Researcher: The binder covers a patch of strands and neighbouring loops on a DUF6916 family protein from Bowmanella denitrificans. It is an antibody Fv, numbered sequentially along each chain.

Target: MEKFTYDTLQQAIGKDVQVFEPDSDKQIAELKITKVTRPDKEDEEFESFSVLLLGKEEEHCGQGNYKLKSDAFGEAILFMCPHAVDKYQIVISRKKSE

Starting design: VH: QVQLQQSGADLVRPGASVKLSCTASGFSIKKFEIHWVKQRPEQGLEWIGRIYLLKDSIKYAPKFQDKATLTADTSSNTAYLQLSSLTSEDTAVYYCGRAFTLDSWGQGTTLTVSS VL: DIVMTQSQKLMSTSVGDRVSITCKASQIVLHFVAWYQQKPGQSPKPLIYLGFNRHTGVPDRFTGSGSGTDFTLTINNVQSDDLADYFCLQMNSLPPTFGAGTKLELK

Predicted complex (target, then binder):
């Protein structure tokens, strides 16, 4: 199962992501990965990147933790924040392995 | 385009209450958090609280728990900040802001509490 | 409450310089930090959100960096229009808290 990483998500631009409440198997939305970015200068302690996603207005998801499924990365529970009724962002910041 | 239009400046007496408004355009207040922030020159920016109608959730900073009441009217797409038992410490500029990231701010409302 | 410390209250610089404004959190706040510009008589203008993401319309000479506790707003090629106060904000923990601000002025 592939991990939710910058390199994986860069290769997954244009692919679909199914959205579920964390404790549910009922799909509540389908999003498309539109952009993956990271800081111009990497922090020595933290790996950081951002994923932008596009959905449908009628399937609006509020900010919160969701179970996200995709052929690109498998499954992950991640915090997702809407910027617009149909546009979302996931930001990853994790300490680099020592 | 996202905009937040706040009510005009207000002059009130100590002990009174006031209700400040923040009307949204370009988005529904049902679907995004609306935050309130107080600014005084010597005290800087202070977060008051936020209302999130989609999640049926209102949160306050502890300092404002007994001072502020956040409400909203979805039919007018307007959020409100009510301040009670006003004192000179409530003299400030009050801002509303949209979303978790505070990515849009109203123009601010100046409140003056004076005898 | 998490304290956001901007140790530099006032910074003097020249047009064309590179300026770094710092913000330190009293606890780990991950990437949940934003930066705002405020000019006299105006509301705060969003610059950077979620640690490093530039808000729409903000020139690329503004960059945010850092994670955990130490955060930096960098302004490259400073312009006279950049005279303002700059505030950090953490949104990791309730209540969200602002830094006290750094005033940028030209020599």
């Amino acid at each position: 199962m592939e991990k939710f990483t910058y390199d994986t998500l860069q290769q997954a631009i244009g692919k679909d992501v199914q959205v579920f409440e964390p404790d549910s198997d009922k799909q509540i939305a389908e999003l498309k990965i539109t952009k993956v970015t990271r800081p111009d200068k990497e922090d020595e302690e933290f790996e950081s990147f951002s994923v932008l996603l596009l959905g449908k207005e009628e399937e609006h998801c509020g900010q919160g933790n969701y179970k996200l499924k995709s052929d690109a990365f498998g499954e992950a529970i991640l915090f997702m924040c809407p910027h617009a009724v149909d546009k979302y962002q996931i930001v990853i910041s994790r300490k680099k392995s020592e | 385009q996202v905009q937040l239009q706040q009510s005009g400046a207000d002059l009130v007496r100590p002990g009174a209450s006031v209700k400040l408004s923040c009307t949204a355009s370009g988005f529904s207040i049902k679907k995004f958090e609306i935050h309130w922030v107080k600014q005084r020159p010597e005290q800087g920016l202070e977060w008051i609280g936020r209302i999130y109608l989609l999640k049926d959730s209102i949160k306050y900073a502890p300092k404002f728990q007994d001072k502020a009441t956040l409400t909203a009217d979805t039919s007018s797409n307007t959020a409100y900040l009510q301040l009670s038992s006003l004192t000179s410490e409530d003299t400030a500029v009050y801002y509303c802001g949209r979303a978790f990231t505070l990515d849009s701010w109203g123009q601010g409302t100046t409140l003056t509490v004076s005898s | 409450d998490i304290v956001m410390t901007q140790s530099q209250k006032l910074m003097s610089t020249s047009v064309g310089d590179r300026v770094s404004i710092t913000c330190k959190a009293s606890q780990i706040v991950l990437h949940f930090v934003a930066w705002y510009q405020q000019k006299p008589g105006q509301s705060p203008k969003p610059l950077i959100y979620l640690g490093f993401n530039r808000h729409t319309g903000v020139p690329d000479r503004f960059t945010g960096s850092g994670s955990g506790t130490d955060f930096t707003l960098t302004i490259n090629n400073v312009q006279s229009d950049d005279l303002a106060d700059y505030f950090c904000l953490q949104m990791n923990s309730l209540p969200p808290t602002f830094g006290a601000g750094t005033k940028l002025e030209l020599k």

What lies on that surface?

Modeller: The heavy chain meets the target's H60, G62, Q63, F79 and C81 to A84. The light chain mainly covers target strand residues, including S48, S50, Q89 and V91, and reaches P39. These structures and all the binding outcomes are computed, not measured, and may be mistaken.

Researcher: What does heavy-chain E33M+Y52Q do?

Modeller: Predicted affinity falls sharply. Both original residues hydrogen-bond to target Q63, Y52 to its backbone. M33 keeps contact without a bond and Q52 only grazes it. Either substitution could be responsible.

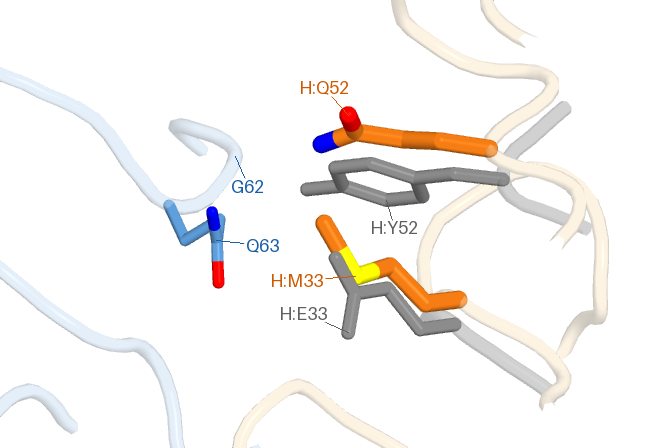
Heavy-chain E33M+Y52Q beside target G62 and Q63, with old side chains gray, new ones orange and target residues blue. Here and below, any dashes link polar atoms that lie close in one sampled model; only those that persist from model to model count as bonds in the text.

Researcher: And heavy-chain L54M?

Modeller: Predicted affinity holds about level. Methionine rests against target H60 and G62, which leucine only brushes, but brings no evident benefit, so leucine stays.

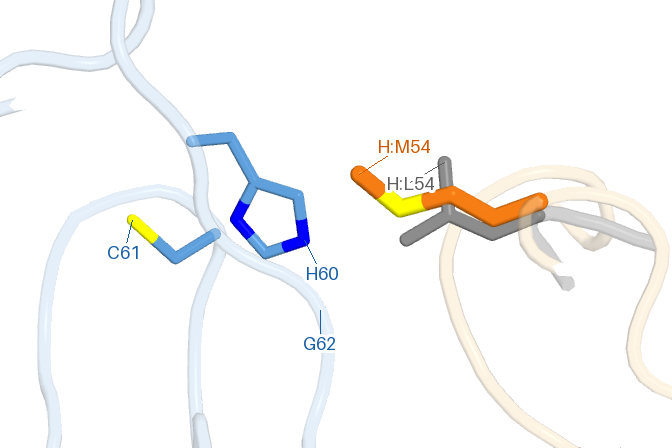
Heavy-chain L54M near target H60, C61 and G62.

Researcher: What about heavy-chain F32Y + light-chain N53S?

Modeller: Predicted affinity falls steeply. F32 lies against target P82, H83 and A84, while N53 hydrogen-bonds to target S50 and Q89. The variant cannot be placed reliably, so its contacts are unknown.

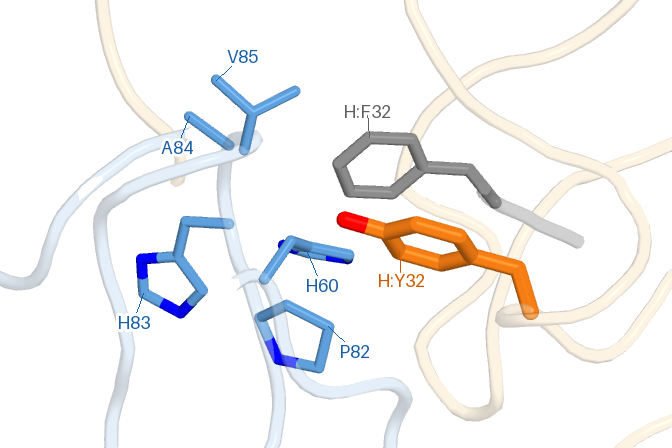
Heavy-chain F32Y with target H60 and P82 to V85.

Researcher: Heavy-chain F32L + light-chain F52M?

Modeller: There is a large fall in predicted affinity. Light-chain F52 spreads across target R38, P39, S48 to S50 and V91, whereas methionine meets only T37 and P39. Heavy-chain L32 trades target H83 for V85. The binder shifts, and heavy-chain E33 and R98 lose their hydrogen bonds.

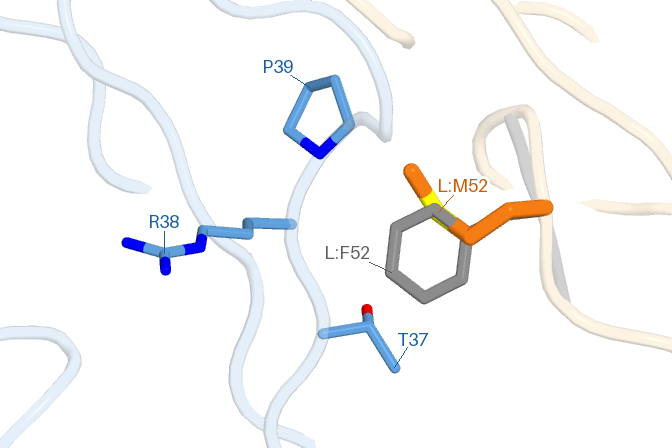
Light-chain F52M near target T37, R38 and P39, with the old binder overlaid on the new pose.

Researcher: How does heavy-chain K31L fare?

Modeller: Predicted affinity rises, making this the best design so far. Both residues contact target H60, so the contacts don't explain it. Perhaps an uncharged side chain suits that histidine better.

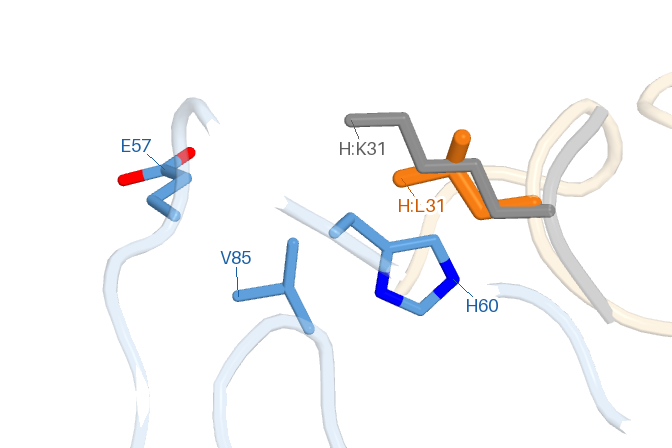
Heavy-chain K31L with target E57, H60 and V85.

Researcher: On that background, heavy-chain F32L alone?

Modeller: Predicted affinity falls sharply. Leucine keeps target P82 but loses H83 and A84. This isolates position 32 and suggests that the flat ring covers a surface a branched side chain cannot.

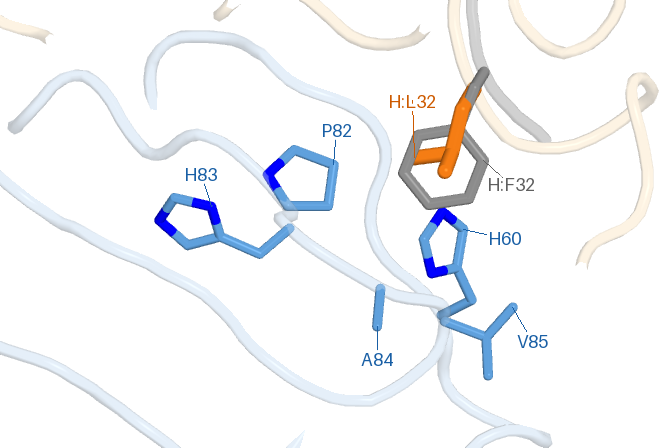
Heavy-chain F32L with target H60 and P82 to V85.

Researcher: Heavy-chain E33P + light-chain F52W?

Modeller: Predicted affinity rises, and both are carried forward. Tryptophan adds target R38 and S50, which phenylalanine misses in the K31L design. Proline gives up the hydrogen bond to target Q63, while heavy-chain K55 gains one to target Y66 and heavy-chain F32 reaches target H60. The broader ring plausibly helps, but neither substitution is isolated.

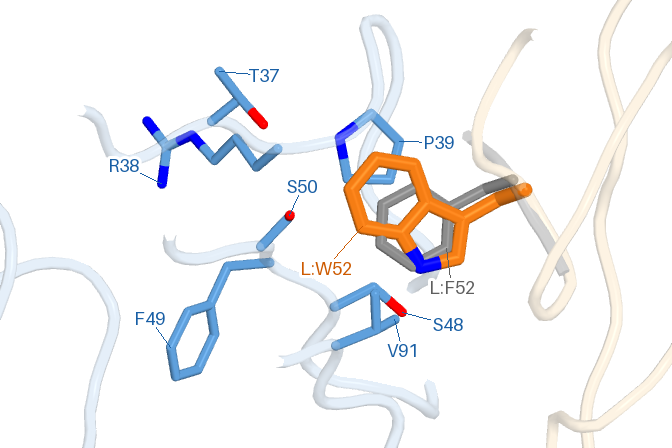
Light-chain F52W among target T37 to P39, S48 to S50 and V91.

Researcher: What happens with heavy-chain F100N + light-chain Y49Q?

Modeller: Predicted affinity falls. N100 hydrogen-bonds to target Q63 but abandons F79 and C81, nonpolar neighbours that probably suit a ring. Q49 loses tyrosine's bond to target Q89 and most of its contact with H83.

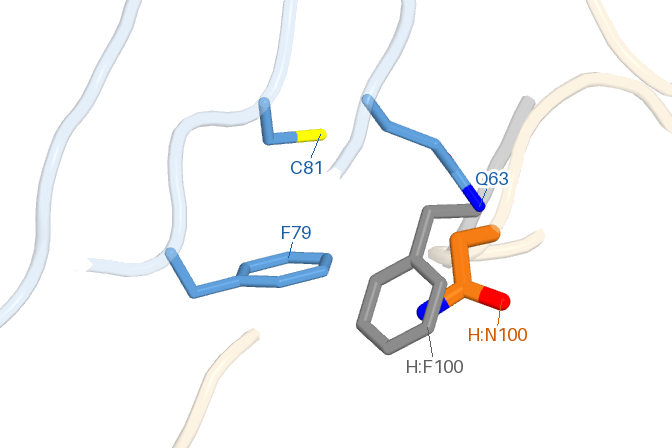
Heavy-chain F100N beside target Q63, F79 and C81.

Researcher: Heavy-chain R98W + light-chain Y49N?

Modeller: Again predicted affinity falls. R98's hydrogen bond to the target H83 backbone goes, as does Y49's to target Q89. Heavy-chain F32 also leaves H83, and a new bond to that histidine from heavy-chain D103 apparently fails to compensate.

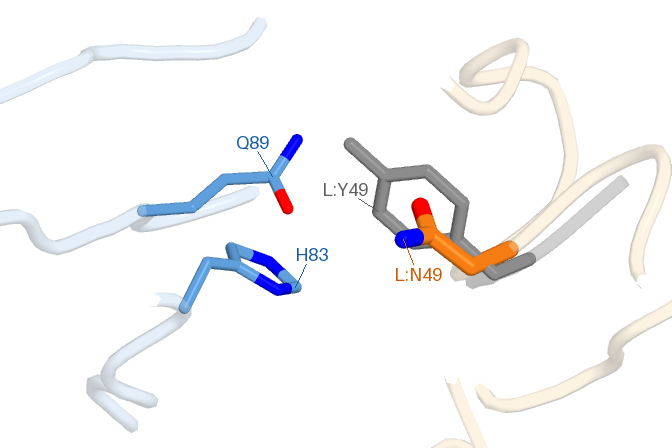
Light-chain Y49N near target H83 and Q89.

Researcher: And heavy-chain F32V+Y52F?

Modeller: Predicted affinity falls a long way. Valine makes no lasting target contact. F52, lacking tyrosine's hydroxyl, loses the bond to the target Q63 backbone and meets H60 instead, in a shifted complex.

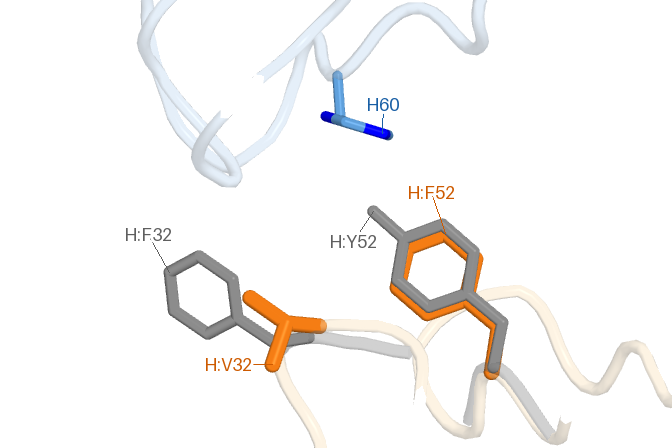
Heavy-chain F32V+Y52F near target H60, with the old binder overlaid on the new pose.

Researcher: Light-chain L50I+R54Q?

Modeller: Predicted affinity falls. Isoleucine still contacts target V91, while glutamine loses arginine's glancing contact with target D40. Light-chain H31 moves from target V91 toward S48, and heavy-chain K55 loses its bond to target Y66. Altered branching or lost charge could matter.

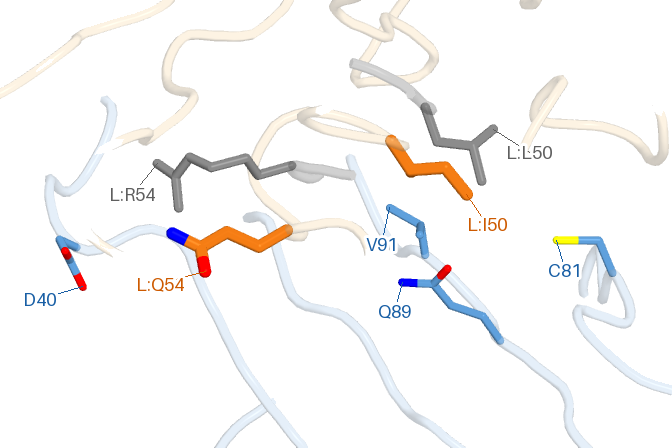
Light-chain L50I+R54Q with target D40, C81, Q89 and V91.

Researcher: How about heavy-chain Y52N+F100Y?

Modeller: The result is a fall in predicted affinity. Y100 preserves phenylalanine's contacts with target Q63, F79 and C81, but the short N52 no longer reaches Q63. That points to position 52 without proving it.

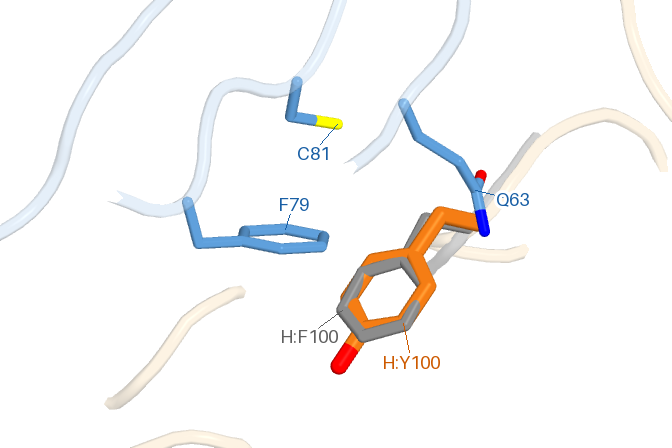
Heavy-chain F100Y beside target Q63, F79 and C81.

Researcher: Heavy-chain F32M + light-chain R54N?

Modeller: Predicted affinity falls steeply. Methionine retains target P82 and A84 but loses H60 and H83, and N54 loses the faint contact with target D40. As with leucine, hydrophobicity alone seems insufficient at heavy-chain 32.

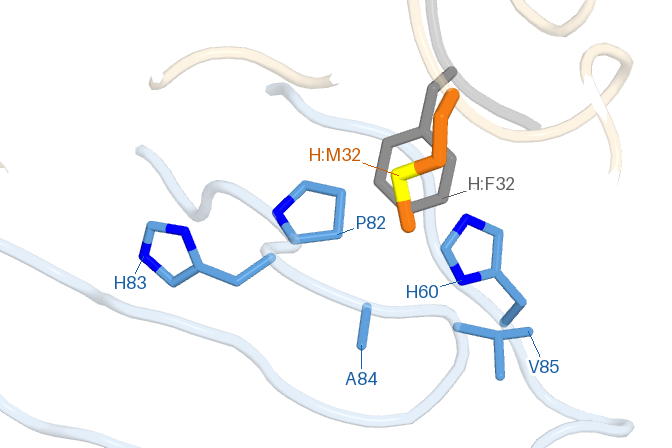
Heavy-chain F32M with target H60 and P82 to V85.

Researcher: Heavy-chain D103S + light-chain L50F?

Modeller: Predicted affinity is essentially unchanged, so neither is kept. Serine loses a marginal contact with target H83. F50 adds target C81 alongside V91, but light-chain W52 leaves V91 and heavy-chain F32 leaves target H60, so gains and losses may cancel.

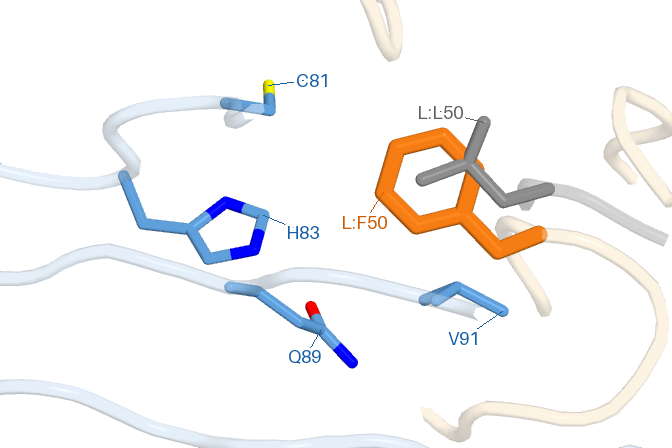
Light-chain L50F among target C81, H83, Q89 and V91.

Researcher: What does heavy-chain F32I+K55L do?

Modeller: Predicted affinity falls sharply. It removes the ring lying on target H60 and P82 to A84, and the amine bonded to target Y66. The modelled complex is too uncertain to say what replaces those contacts.

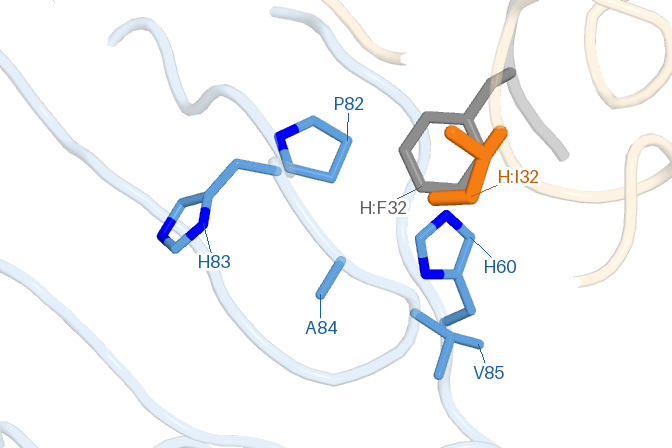
Heavy-chain F32I with target H60 and P82 to V85.

Researcher: Heavy-chain L54N + light-chain L50N?

Modeller: Predicted affinity takes a large fall. Heavy-chain 54 still only skims target H60 and G62. N50 keeps target V91 and gains a hydrogen bond to Q89, but light-chain Y49 and H31 lose their bonds to those residues, and light-chain F32 leaves target F79. A polar amide may be poorly suited beside valine.

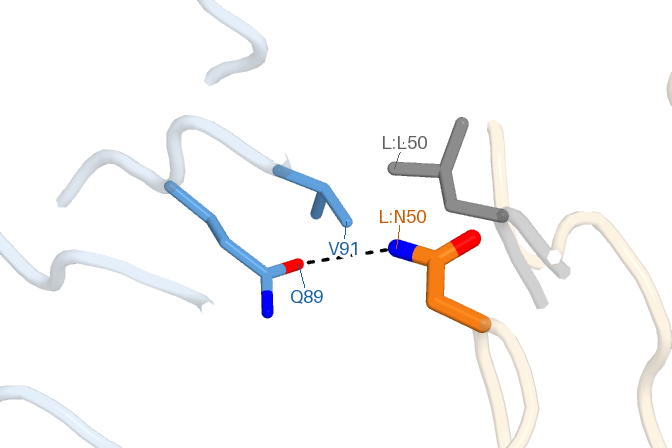
Light-chain L50N beside target Q89 and V91.

Researcher: And light-chain L30G+Y49I?

Modeller: Predicted affinity rises, and this becomes the best design so far. Position 30 has no stable target contact either way, and isoleucine gives up tyrosine's bond to target Q89 and close contact with H83. However, light-chain L50 now meets Q89, and light-chain R54 forms a salt bridge with target D40. The benefit may be indirect, from either substitution.

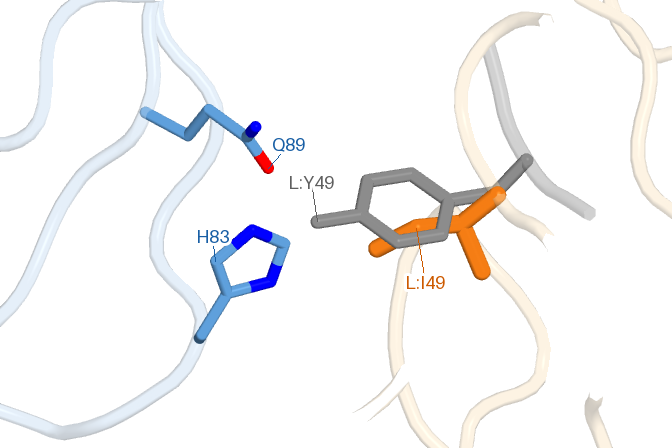
Light-chain Y49I near target H83 and Q89.

Researcher: Heavy-chain P33E + light-chain N53L?

Modeller: Predicted affinity falls. Glutamate regains its hydrogen bond to target Q63, but leucine cannot replace asparagine's bond to target Q89. Target H60 also loses its bond with the heavy-chain L31 backbone and its contact with heavy-chain F32. The restored bond seems not to offset these losses.

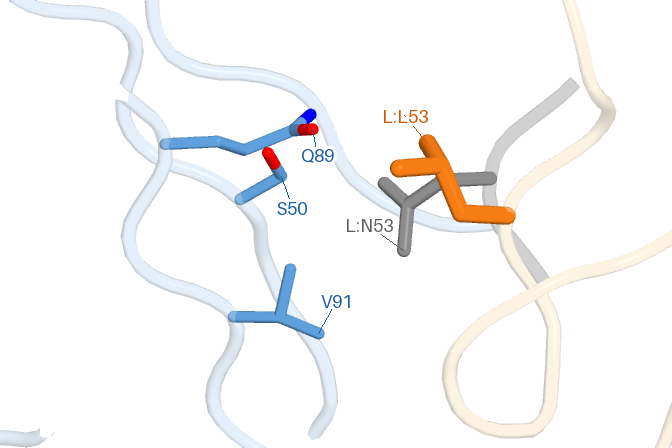
Light-chain N53L with target S50, Q89 and V91.

Researcher: Which design is best overall?

Modeller: The one combining heavy-chain K31L+E33P with light-chain L30G+Y49I+F52W. Its predicted affinity is far above the starting design's, and its interface is modelled with confidence.

Final design: VH: QVQLQQSGADLVRPGASVKLSCTASGFSIKLFPIHWVKQRPEQGLEWIGRIYLLKDSIKYAPKFQDKATLTADTSSNTAYLQLSSLTSEDTAVYYCGRAFTLDSWGQGTTLTVSS VL: DIVMTQSQKLMSTSVGDRVSITCKASQIVGHFVAWYQQKPGQSPKPLIILGWNRHTGVPDRFTGSGSGTDFTLTINNVQSDDLADYFCLQMNSLPPTFGAGTKLELK

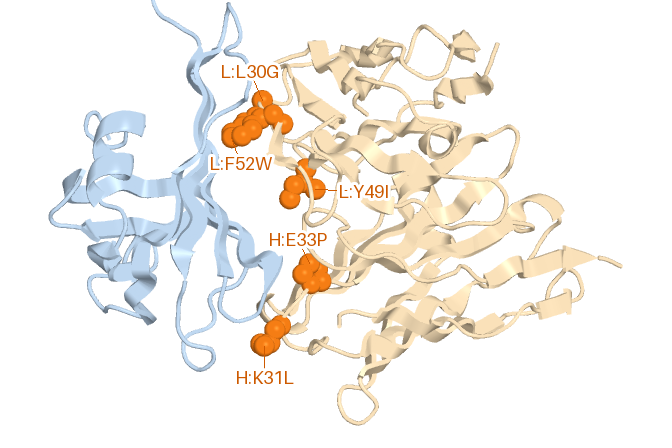
The whole final complex, with the target pale blue, the binder pale orange and side chains that differ from the start as orange spheres.

Researcher: So what does this target want from a binder?

Modeller: Most clearly, the predictions favor phenylalanine at heavy-chain 32, against target H60 and P82 to V85. Every variant replacing it fares far worse, although only leucine is examined alone. Beside it, they prefer leucine to lysine at heavy-chain 31.

The remaining preferences rest on paired substitutions and are less certain. In the heavy chain, the predictions favor Y52 and R98 bonding to the target backbone at Q63 and H83, and an aromatic residue at 100 over target F79 and C81. In the light chain, they favor a broad tryptophan at 52 across target P39 and S48 to S50, leucine or phenylalanine at 50 beside target V91, N53 bonding to target Q89, and R54 pairing with target D40.

They argue against trading the rings at heavy-chain 32, 52 and 100 or light-chain 52 for nonaromatic side chains, and against an amide at light-chain 49 or 50. Not every hydrogen bond needs preserving, though: the design they favor most does without those of heavy-chain E33 and light-chain Y49.